# Reading a nanobody's interface with a PaaI family thioesterase

The starting design is a 117-residue nanobody that rests its CDR2 loop against a helix of the target, a PaaI family thioesterase from an unclassified Paracoccus, and runs its CDR3 loop alongside a target loop. All structures and binding outcomes here are computed predictions, with no experimental measurement behind them.

Target, possibly one domain of the protein: MLLDSACGIAVHSQLGANRGYTTLELKVSYLRGLSERSGKVRATGRTVSVGRRVAFAEATLHDGDGRLCATATSTLLVFDVENRQRAKDLPMTVRGEHGQG

Starting design: QVQLQESGGGLVQAGGSLRLSCKASGIAQMKTNSTWYRQAPGKERELVALIYNSDKSLTVDSVKGRFTISRDNVQNTVYLEMNNLKPEDTAVYYCNARGDQKTHQYWGQGTQVTVSS

This is the structural model for those sequences.
């Protein structure tokens, strides 16, 4: 979904490489119907706030004429992502096979 | 054990093309969210493109229309097709894979892309 993805990408772009996110809630308000592909639709996302555990984002959808067709607000969970080391980069007594899990 | 190995980097003139590959072992790329990041000297590692385990893909605005991420499930390889390269695309490109729960991730070693004007 374009609006959900726009929100997620906006949040992802403000997170460090070791932080993850997932959408908890997405609310969409439709302002204009879309007829057949009357041009390129574009979804644009932005963050409202990015906290340690929760992020809020917004997105807009415009048609090929630049008219606003939909808006969205999103609440996202933010969490730490564990890096798993490759076995060859670790001491011999590493928790090797469990390094992936 | 999981390993990701990037290849395909190099020196290319502005306007040129490269295809980066990220071959995985010990994890099925089709069951992961796979991402390309890049890091220019003195800058933080930044997102470039991602492909979800549902085969949905996205690229960031700075490379939209020029870069395409794709996946070959038989070769267990994720690709980044880079066209119309610009000097601003010069960076080390890193492959990243996150498992089903997105709570852990793996990095490759990186491959250098240098775009001369």
């Amino acid at each position: 979904m374009l609006l959900d993805s726009a929100c997620g990408i906006a949040v992802h772009s403000q997170l460090g490489a070791n932080r993850g996110y997932t959408t908890l809630e997405l609310k969409v308000s439709y302002l204009r119907g879309l007829s057949e592909r009357s041009g390129k639709v574009r979804a644009t996302g932005r963050t409202v706030s990015v906290g340690r555990r929760v992020a809020f984002a917004e997105a807009t959808l415009h048609d090929g004429d630049g008219r606003l067709c939909a808006t969205a607000t999103s609440t996202l969970l933010v969490f730490d992502v564990e890096n798993r080391q490759r076995a060859k980069d670790l001491p011999m007594t590493v928790r090797g096979e469990h390094g992936q899990g | 054990q999981v390993q990701l190995q990037e290849s395909g980097g190099g020196l290319v003139q502005a306007g040129g093309s490269l295809r980066l590959s990220c071959k995985a072992s010990g994890i099925a790329q089709m069951k992961t969210n796979s991402t390309w990041y890049r890091q220019a000297p003195g800058k933080e590692r930044e997102l470039v493109a991602l492909i979800y385990n549902s085969d949905k893909s996205l690229t960031v605005d700075s490379v939209k229309g020029r870069f395409t991420i794709s996946r070959d499930n038989v070769q267990n390889t994720v690709y980044l097709e880079m066209n119309n390269l610009k000097p601003e695309d010069t960076a080390v490109y890193y492959c990243n894979a996150r498992g089903d729960q997105k709570t852990h991730q793996y990095w490759g070693q990186g491959t250098q892309v240098t775009v001369s004007s």

Numbering is sequential along each chain, with no antibody scheme applied. Binder L50 and L58 touch target I9, while binder T103 and Q105 pair backbone to backbone with target E82.

Each step mutates the working design, meaning the best binder so far. Mutations are dropped unless described as kept.

## CDR2 and CDR3

What does L50K do, replacing a CDR2 leucine that lies against target I9?

Prediction: It is predicted to diminish binding, and the binder cannot be placed reliably. A charge probably suits this greasy contact poorly.

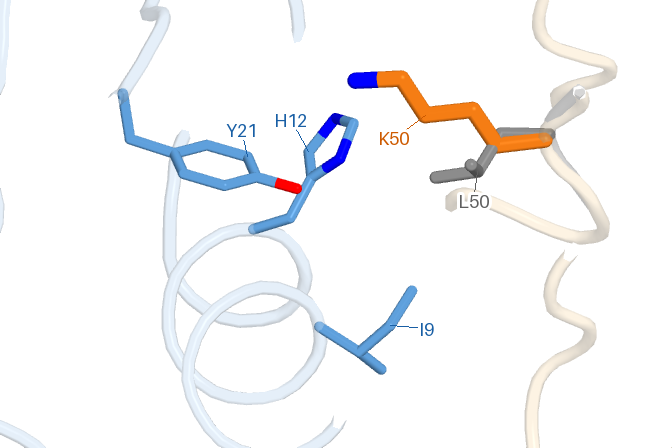
L50K with target I9, H12 and Y21, showing the old side chain gray, the new one orange and target residues blue. Each close-up shows one of several predicted models, with close polar atoms joined by dashes; a bond that most other predictions lack is treated as absent in the text.

What about S57P in CDR2 with D100Q in CDR3, where neither original residue consistently touches the target?

Prediction: The pair is predicted to boost binding greatly, and both mutations are kept. Neither new residue makes a lasting contact, so contacts do not explain the gain. Proline might stiffen CDR2, but neither mutation can be credited alone.

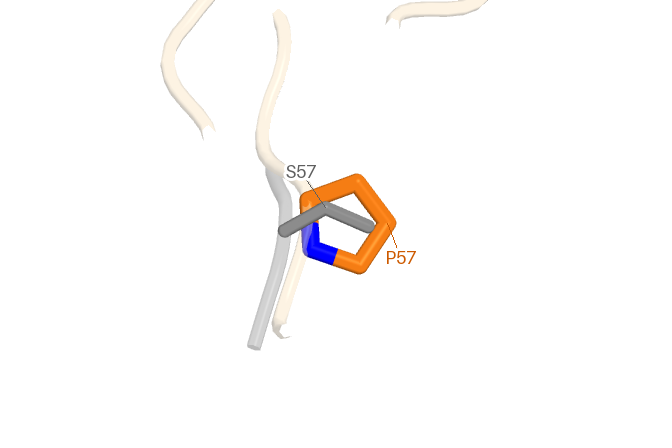
S57P, with no target residue near enough to draw.

Binder Y52 in CDR2 grazes target S5 and Y21, and binder Y106 in CDR3 leans on target R84. What follows from Y52S with Y106A?

Prediction: Binding is expected to diminish sharply, and no dependable pose emerges. Losing either aromatic ring could be responsible.

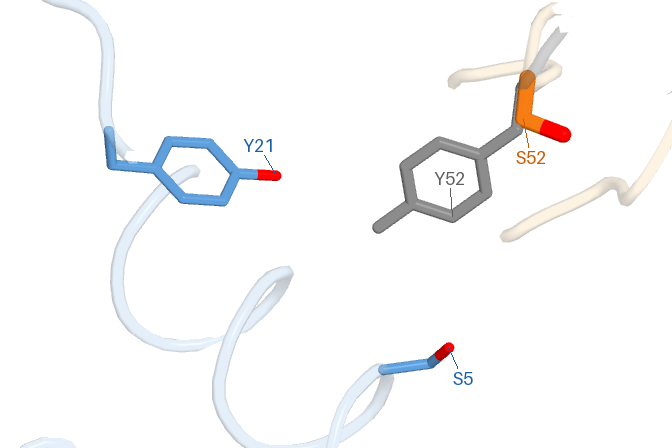
Y52S with target S5 and Y21.

Binder K56 in CDR2 hydrogen-bonds to target S5, and binder R98 in CDR3 to the backbone of target A17 and R19. How does K56H with R98D fare?

Prediction: This is predicted to diminish binding greatly, leaving the placement uncertain. Aspartate cannot donate hydrogen bonds to backbone carbonyls as arginine can, a plausible cause, though K56H may contribute.

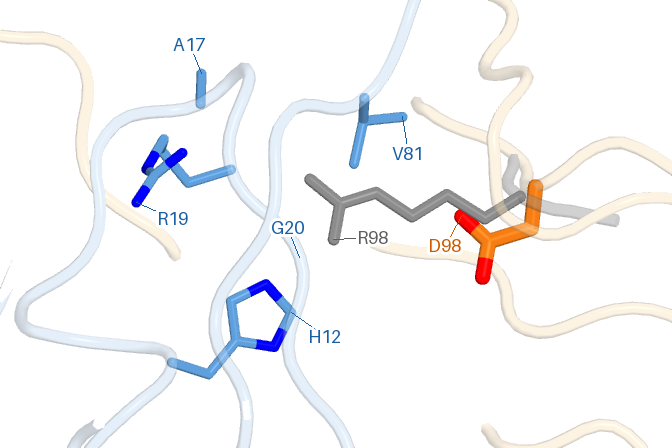
R98D with target A17, R19 and V81.

What if Y52I, at the light contact with target S5 and Y21, accompanies K102E, at a CDR3 lysine resting on target F79?

Prediction: Together they are predicted to diminish binding severely, and no clear pose is found. Glutamate may lie less comfortably on an aromatic ring than lysine, but the two effects cannot be separated.

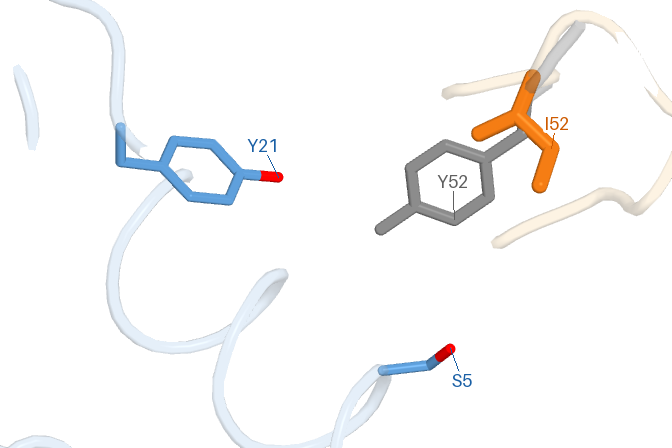
Y52I with target S5 and Y21.

Binder L50 now only brushes target H12 and Y21, while binder T103 pairs its backbone with target E82. What comes of L50D with T103L?

Prediction: Modelled binding is greatly diminished, with no trustworthy placement. Position 50 may again be rejecting a charge, although the larger leucine could also disturb CDR3.

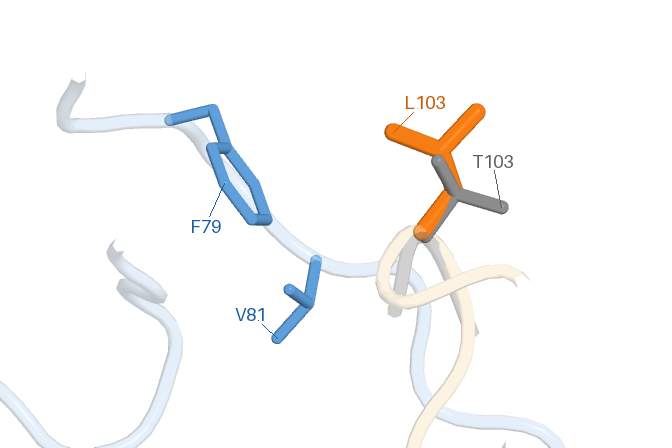
T103L with target F79 and V81.

How does K56Y with R98Q fare, given the old residues' respective hydrogen bonds to target S5 and to the target backbone at A17 and R19?

Prediction: The combination is predicted to diminish binding. In a shifted pose, binder Y56 meets target L2 and S5, and binder T103 meets target F79. Binder Q98 holds no steady contact, a loss that may outweigh the added packing.

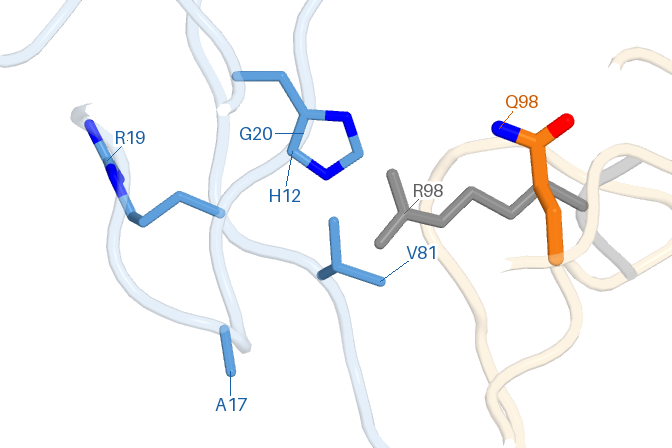
R98Q with target H12, A17 and R19.

## CDR3 beside target E82 and R84

Binder H104 both lies against target R84 and hydrogen-bonds to it. What does H104D do?

Prediction: This mutation alone is predicted to diminish binding steeply, and the pose becomes unreliable. An acid beside arginine looks attractive, but histidine's shape and hydrogen bond may matter more, and nearby target E82 could repel it.

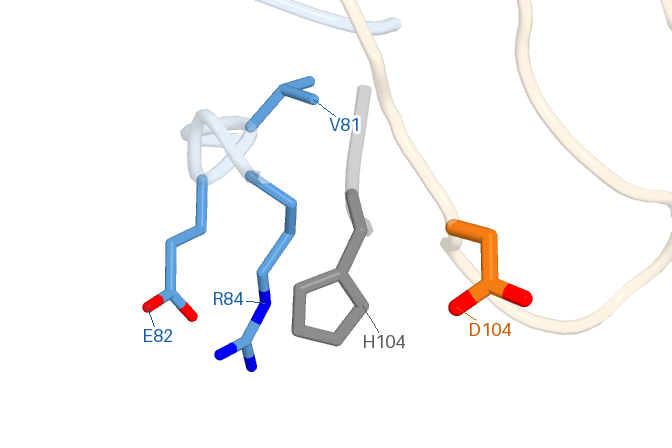
H104D with target V81, E82 and R84.

What happens with R98M and H104Q, which replace the hydrogen-bond partners of the target's A17 and R19 backbone and of its R84?

Prediction: Binding is predicted to diminish greatly, without a credible pose. Methionine offers length but no side-chain donor, and glutamine lacks histidine's ring; either could matter.

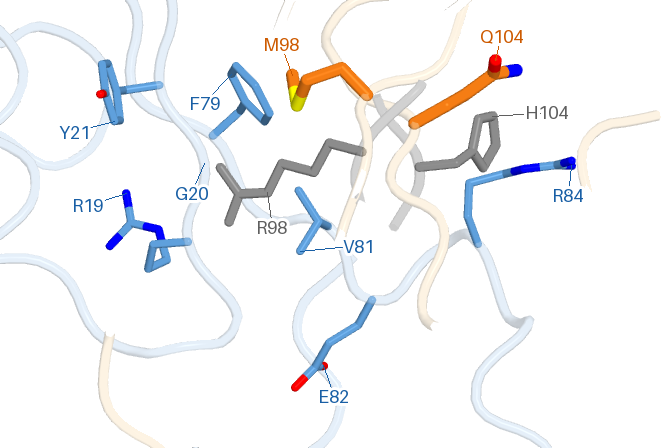
R98M and H104Q with target R19, V81, E82 and R84.

Binder H104 and Y106 both press against target R84. What is the effect of H104Y with Y106S?

Prediction: The pair is expected to diminish binding. Binder Y104 contacts target E82 and R84 without the former hydrogen bond, and binder S106 only skims that arginine. A ring at 104 apparently does not cover these losses.

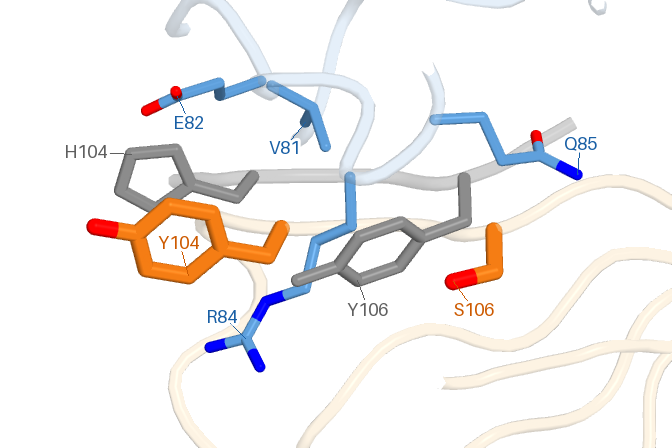
H104Y and Y106S with target E82, R84 and Q85.

## The target's helix and adjoining surface

Binder K56 hydrogen-bonds to target S5, and binder K102 rests on target F79. What about K56G with K102T?

Prediction: Shortening both is predicted to diminish binding. Binder G56 loses contact and binder T102 scarcely reaches target F79. New hydrogen bonds, from binder Y52 to target Y21 and binder D55 to target S5, seem insufficient compensation.

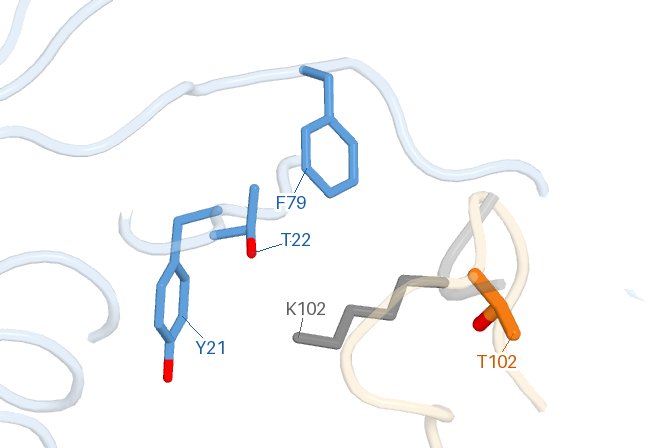
K102T with target Y21, T22 and F79.

R98K preserves the positive charge of the residue bonded to the target backbone at A17 and R19. How does it fare?

Prediction: Even this conservative mutation is predicted to diminish binding greatly. The lysine finds no steady partner, the pose shifts, and binder L47 meets target I9. The site probably needs arginine's reach and its flat, hydrogen-donating guanidinium group, beyond charge alone.

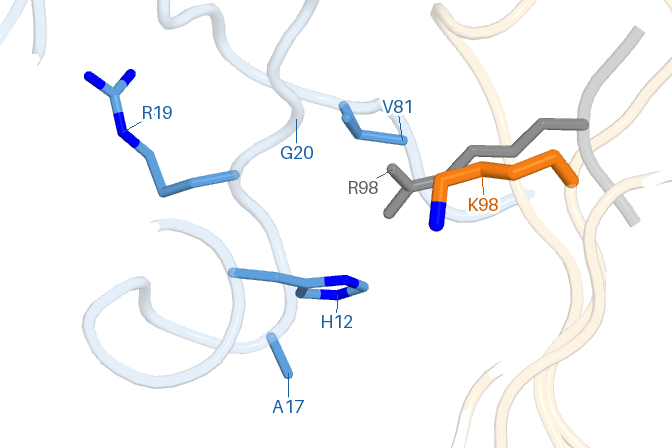
R98K with target A17, R19 and G20.

What does K56F do, placing an aromatic ring where lysine hydrogen-bonds to target S5?

Prediction: It is predicted to boost binding and is kept in the working design. Binder F56 settles against target L2, suggesting that covering this hydrophobic part of the helix is worth more than the hydrogen bond.

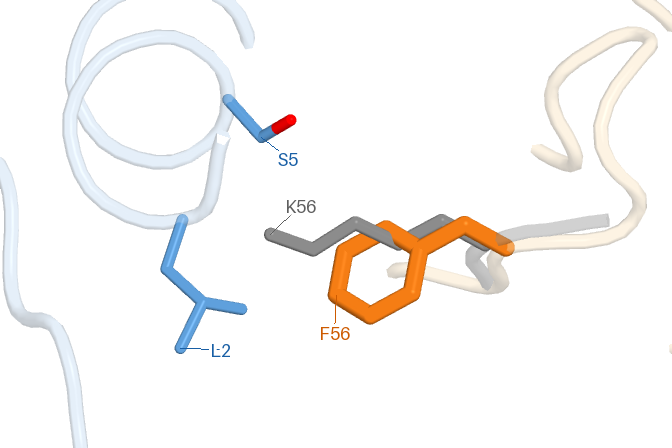
K56F with target L2 and S5.

With binder F56 in place, what does R98Q do alone, at the arginine bonded to the backbone of target A17 and R19?

Prediction: Computed binding diminishes. Again the pose shifts, the glutamine lacks a lasting contact, and binder T103 reaches target F79. R98Q could therefore account for the earlier loss alongside K56Y.

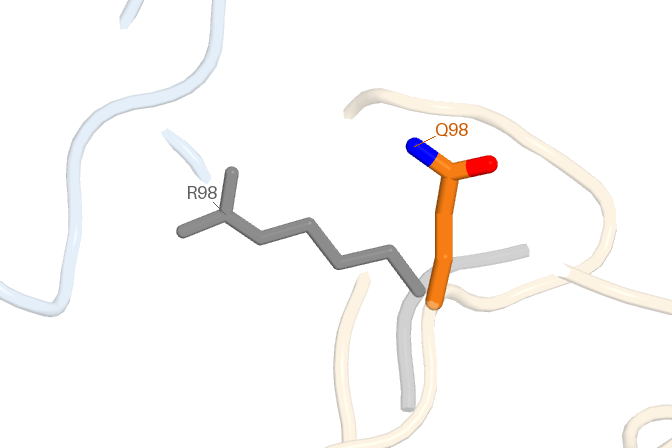
R98Q, with no target residue near enough to draw.

Binder T35 in CDR1 just reaches target H12. What follows from T35Y?

Prediction: Binding is predicted to stay about the same, so the mutation is dropped. The tyrosine lies against target H12 and binder L50 gains contact with target I9, but extra contacts need not bring a benefit.

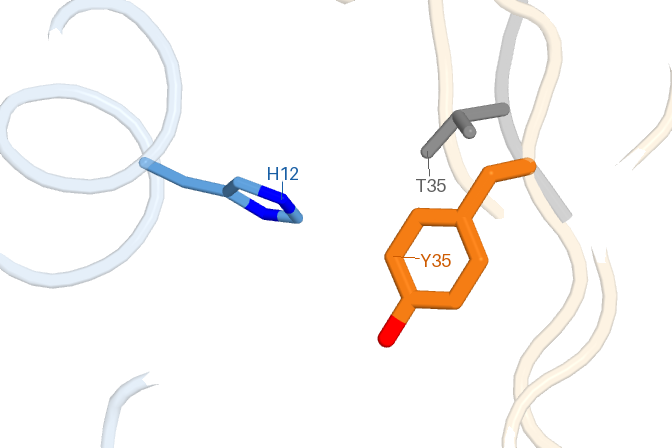
T35Y with target H12.

What about Y52N, at the CDR2 tyrosine that grazes target S5 and Y21?

Prediction: This is predicted to boost binding and is kept. The asparagine hydrogen-bonds to target S5 and the pose shifts: binder N33 bonds to target Y21, and binder L50 fits against target I9 and H12. Binder Y37 and L47 release target H12. A compact amide may allow a better fit; serine and isoleucine came with other mutations, so their own effects are unknown.

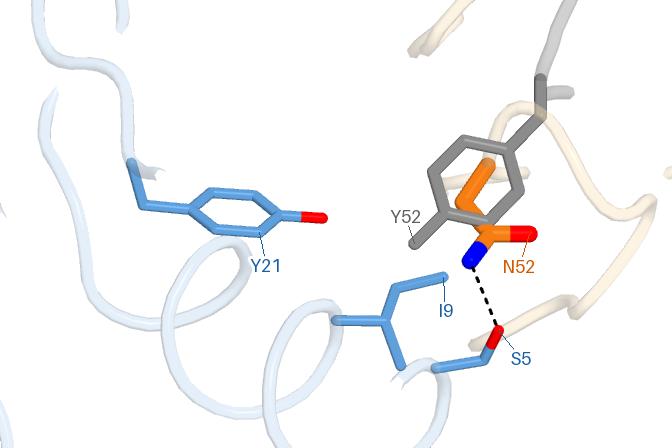
Y52N with target S5, I9 and Y21.

## CDR3's backbone pairing

Binder T103 touches target F79 and pairs with the backbone of target E82, while binder H104 contacts target E82 and bonds to target R84. How does T103S with H104R fare?

Prediction: The pair is predicted to diminish binding. Serine retains the pairing but loses target F79, and the new arginine sits close to target R84, probably repelling it. Contacts also vanish between binder N33 and target Y21 and between binder L47 and target S13, though binder W107 and Q109 gain target Q85 and D89, respectively.

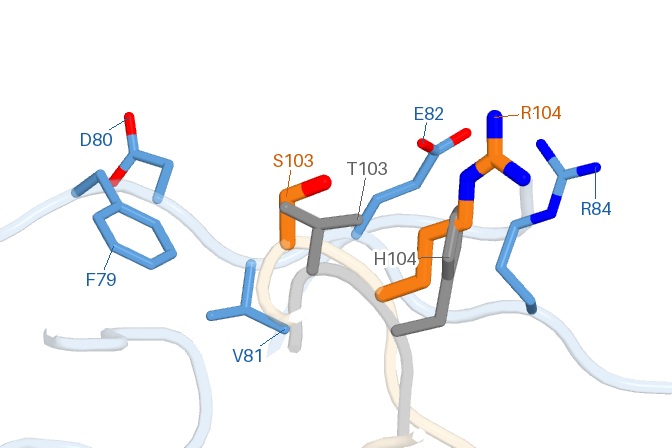
T103S and H104R with target F79, E82 and R84.

Binder Q105 hydrogen-bonds to the target's A17 backbone, N18 and N83, touches its V81, and pairs with its E82 and R84 backbone. What does Q105K do?

Prediction: Binding is expected to diminish sharply. Lysine retains the pairing and bonds to the backbone of target R19, but loses glutamine's side-chain bonds. The pose shifts, and although binder Y106 and W107 add contacts, binder R98 and N33 lose their hydrogen bonds. The pocket probably needs an amide, which both donates and accepts.

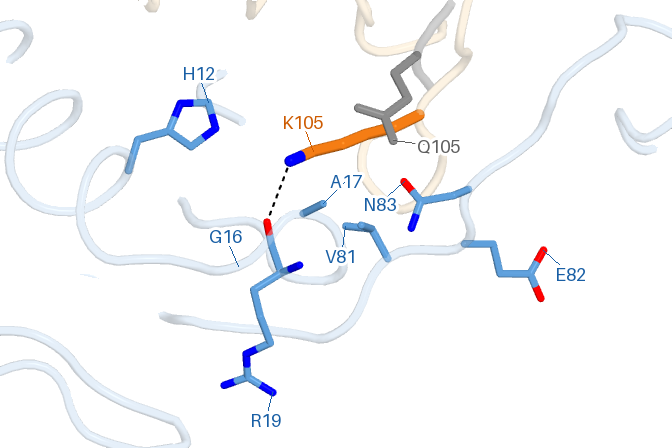
Q105K with target A17, R19, E82 and N83.

## CDR2 against the helix

Binder L58 lies on target I9 and S13. What is the effect of L58Y?

Prediction: Modelled binding is essentially unchanged, and the working design retains leucine. Tyrosine covers the same residues while binder N52 gains contact with target I9, so the site seems to tolerate either size.

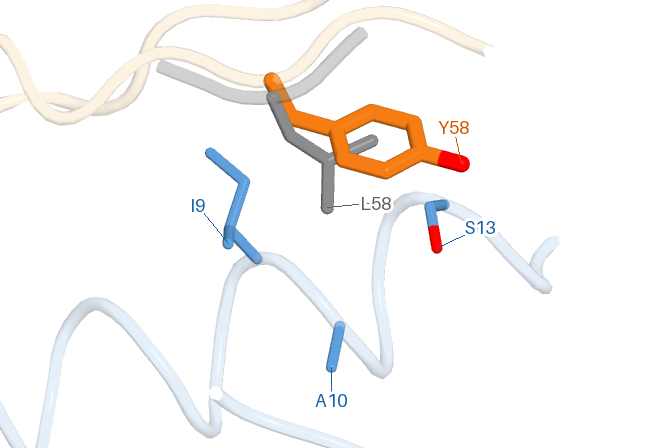
L58Y with target I9, A10 and S13.

## The whole interface

The best design carries Y52N, K56F, S57P and D100Q, which together are predicted to boost binding greatly over the start, with a confidently modelled interface.

Final design: QVQLQESGGGLVQAGGSLRLSCKASGIAQMKTNSTWYRQAPGKERELVALINNSDFPLTVDSVKGRFTISRDNVQNTVYLEMNNLKPEDTAVYYCNARGQQKTHQYWGQGTQVTVSS

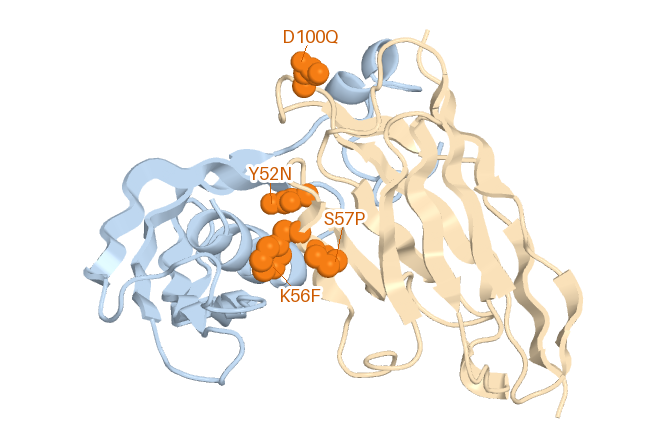
The final complex, with the target pale blue, the binder pale orange and mutated side chains as orange spheres.

Along the target's loops, the predictions favor precise hydrogen bonding from CDR3: arginine at binder position 98 for the backbone of target A17 and R19, glutamine at 105 for target N18 and N83, and histidine at 104 beside target R84. Binder K102, T103 and Y106 also appear worth retaining, though each was changed only in a pair.

Along the helix, they favor phenylalanine at binder position 56, asparagine at 52, leucine at 50, and leucine or tyrosine at 58. Binder P57 and Q100 are favored as a pair despite making no steady contact.

They disfavor a charge at binder position 50, either charge at 104, lysine at 105, and every tested substitute for binder R98, even one that preserves its charge.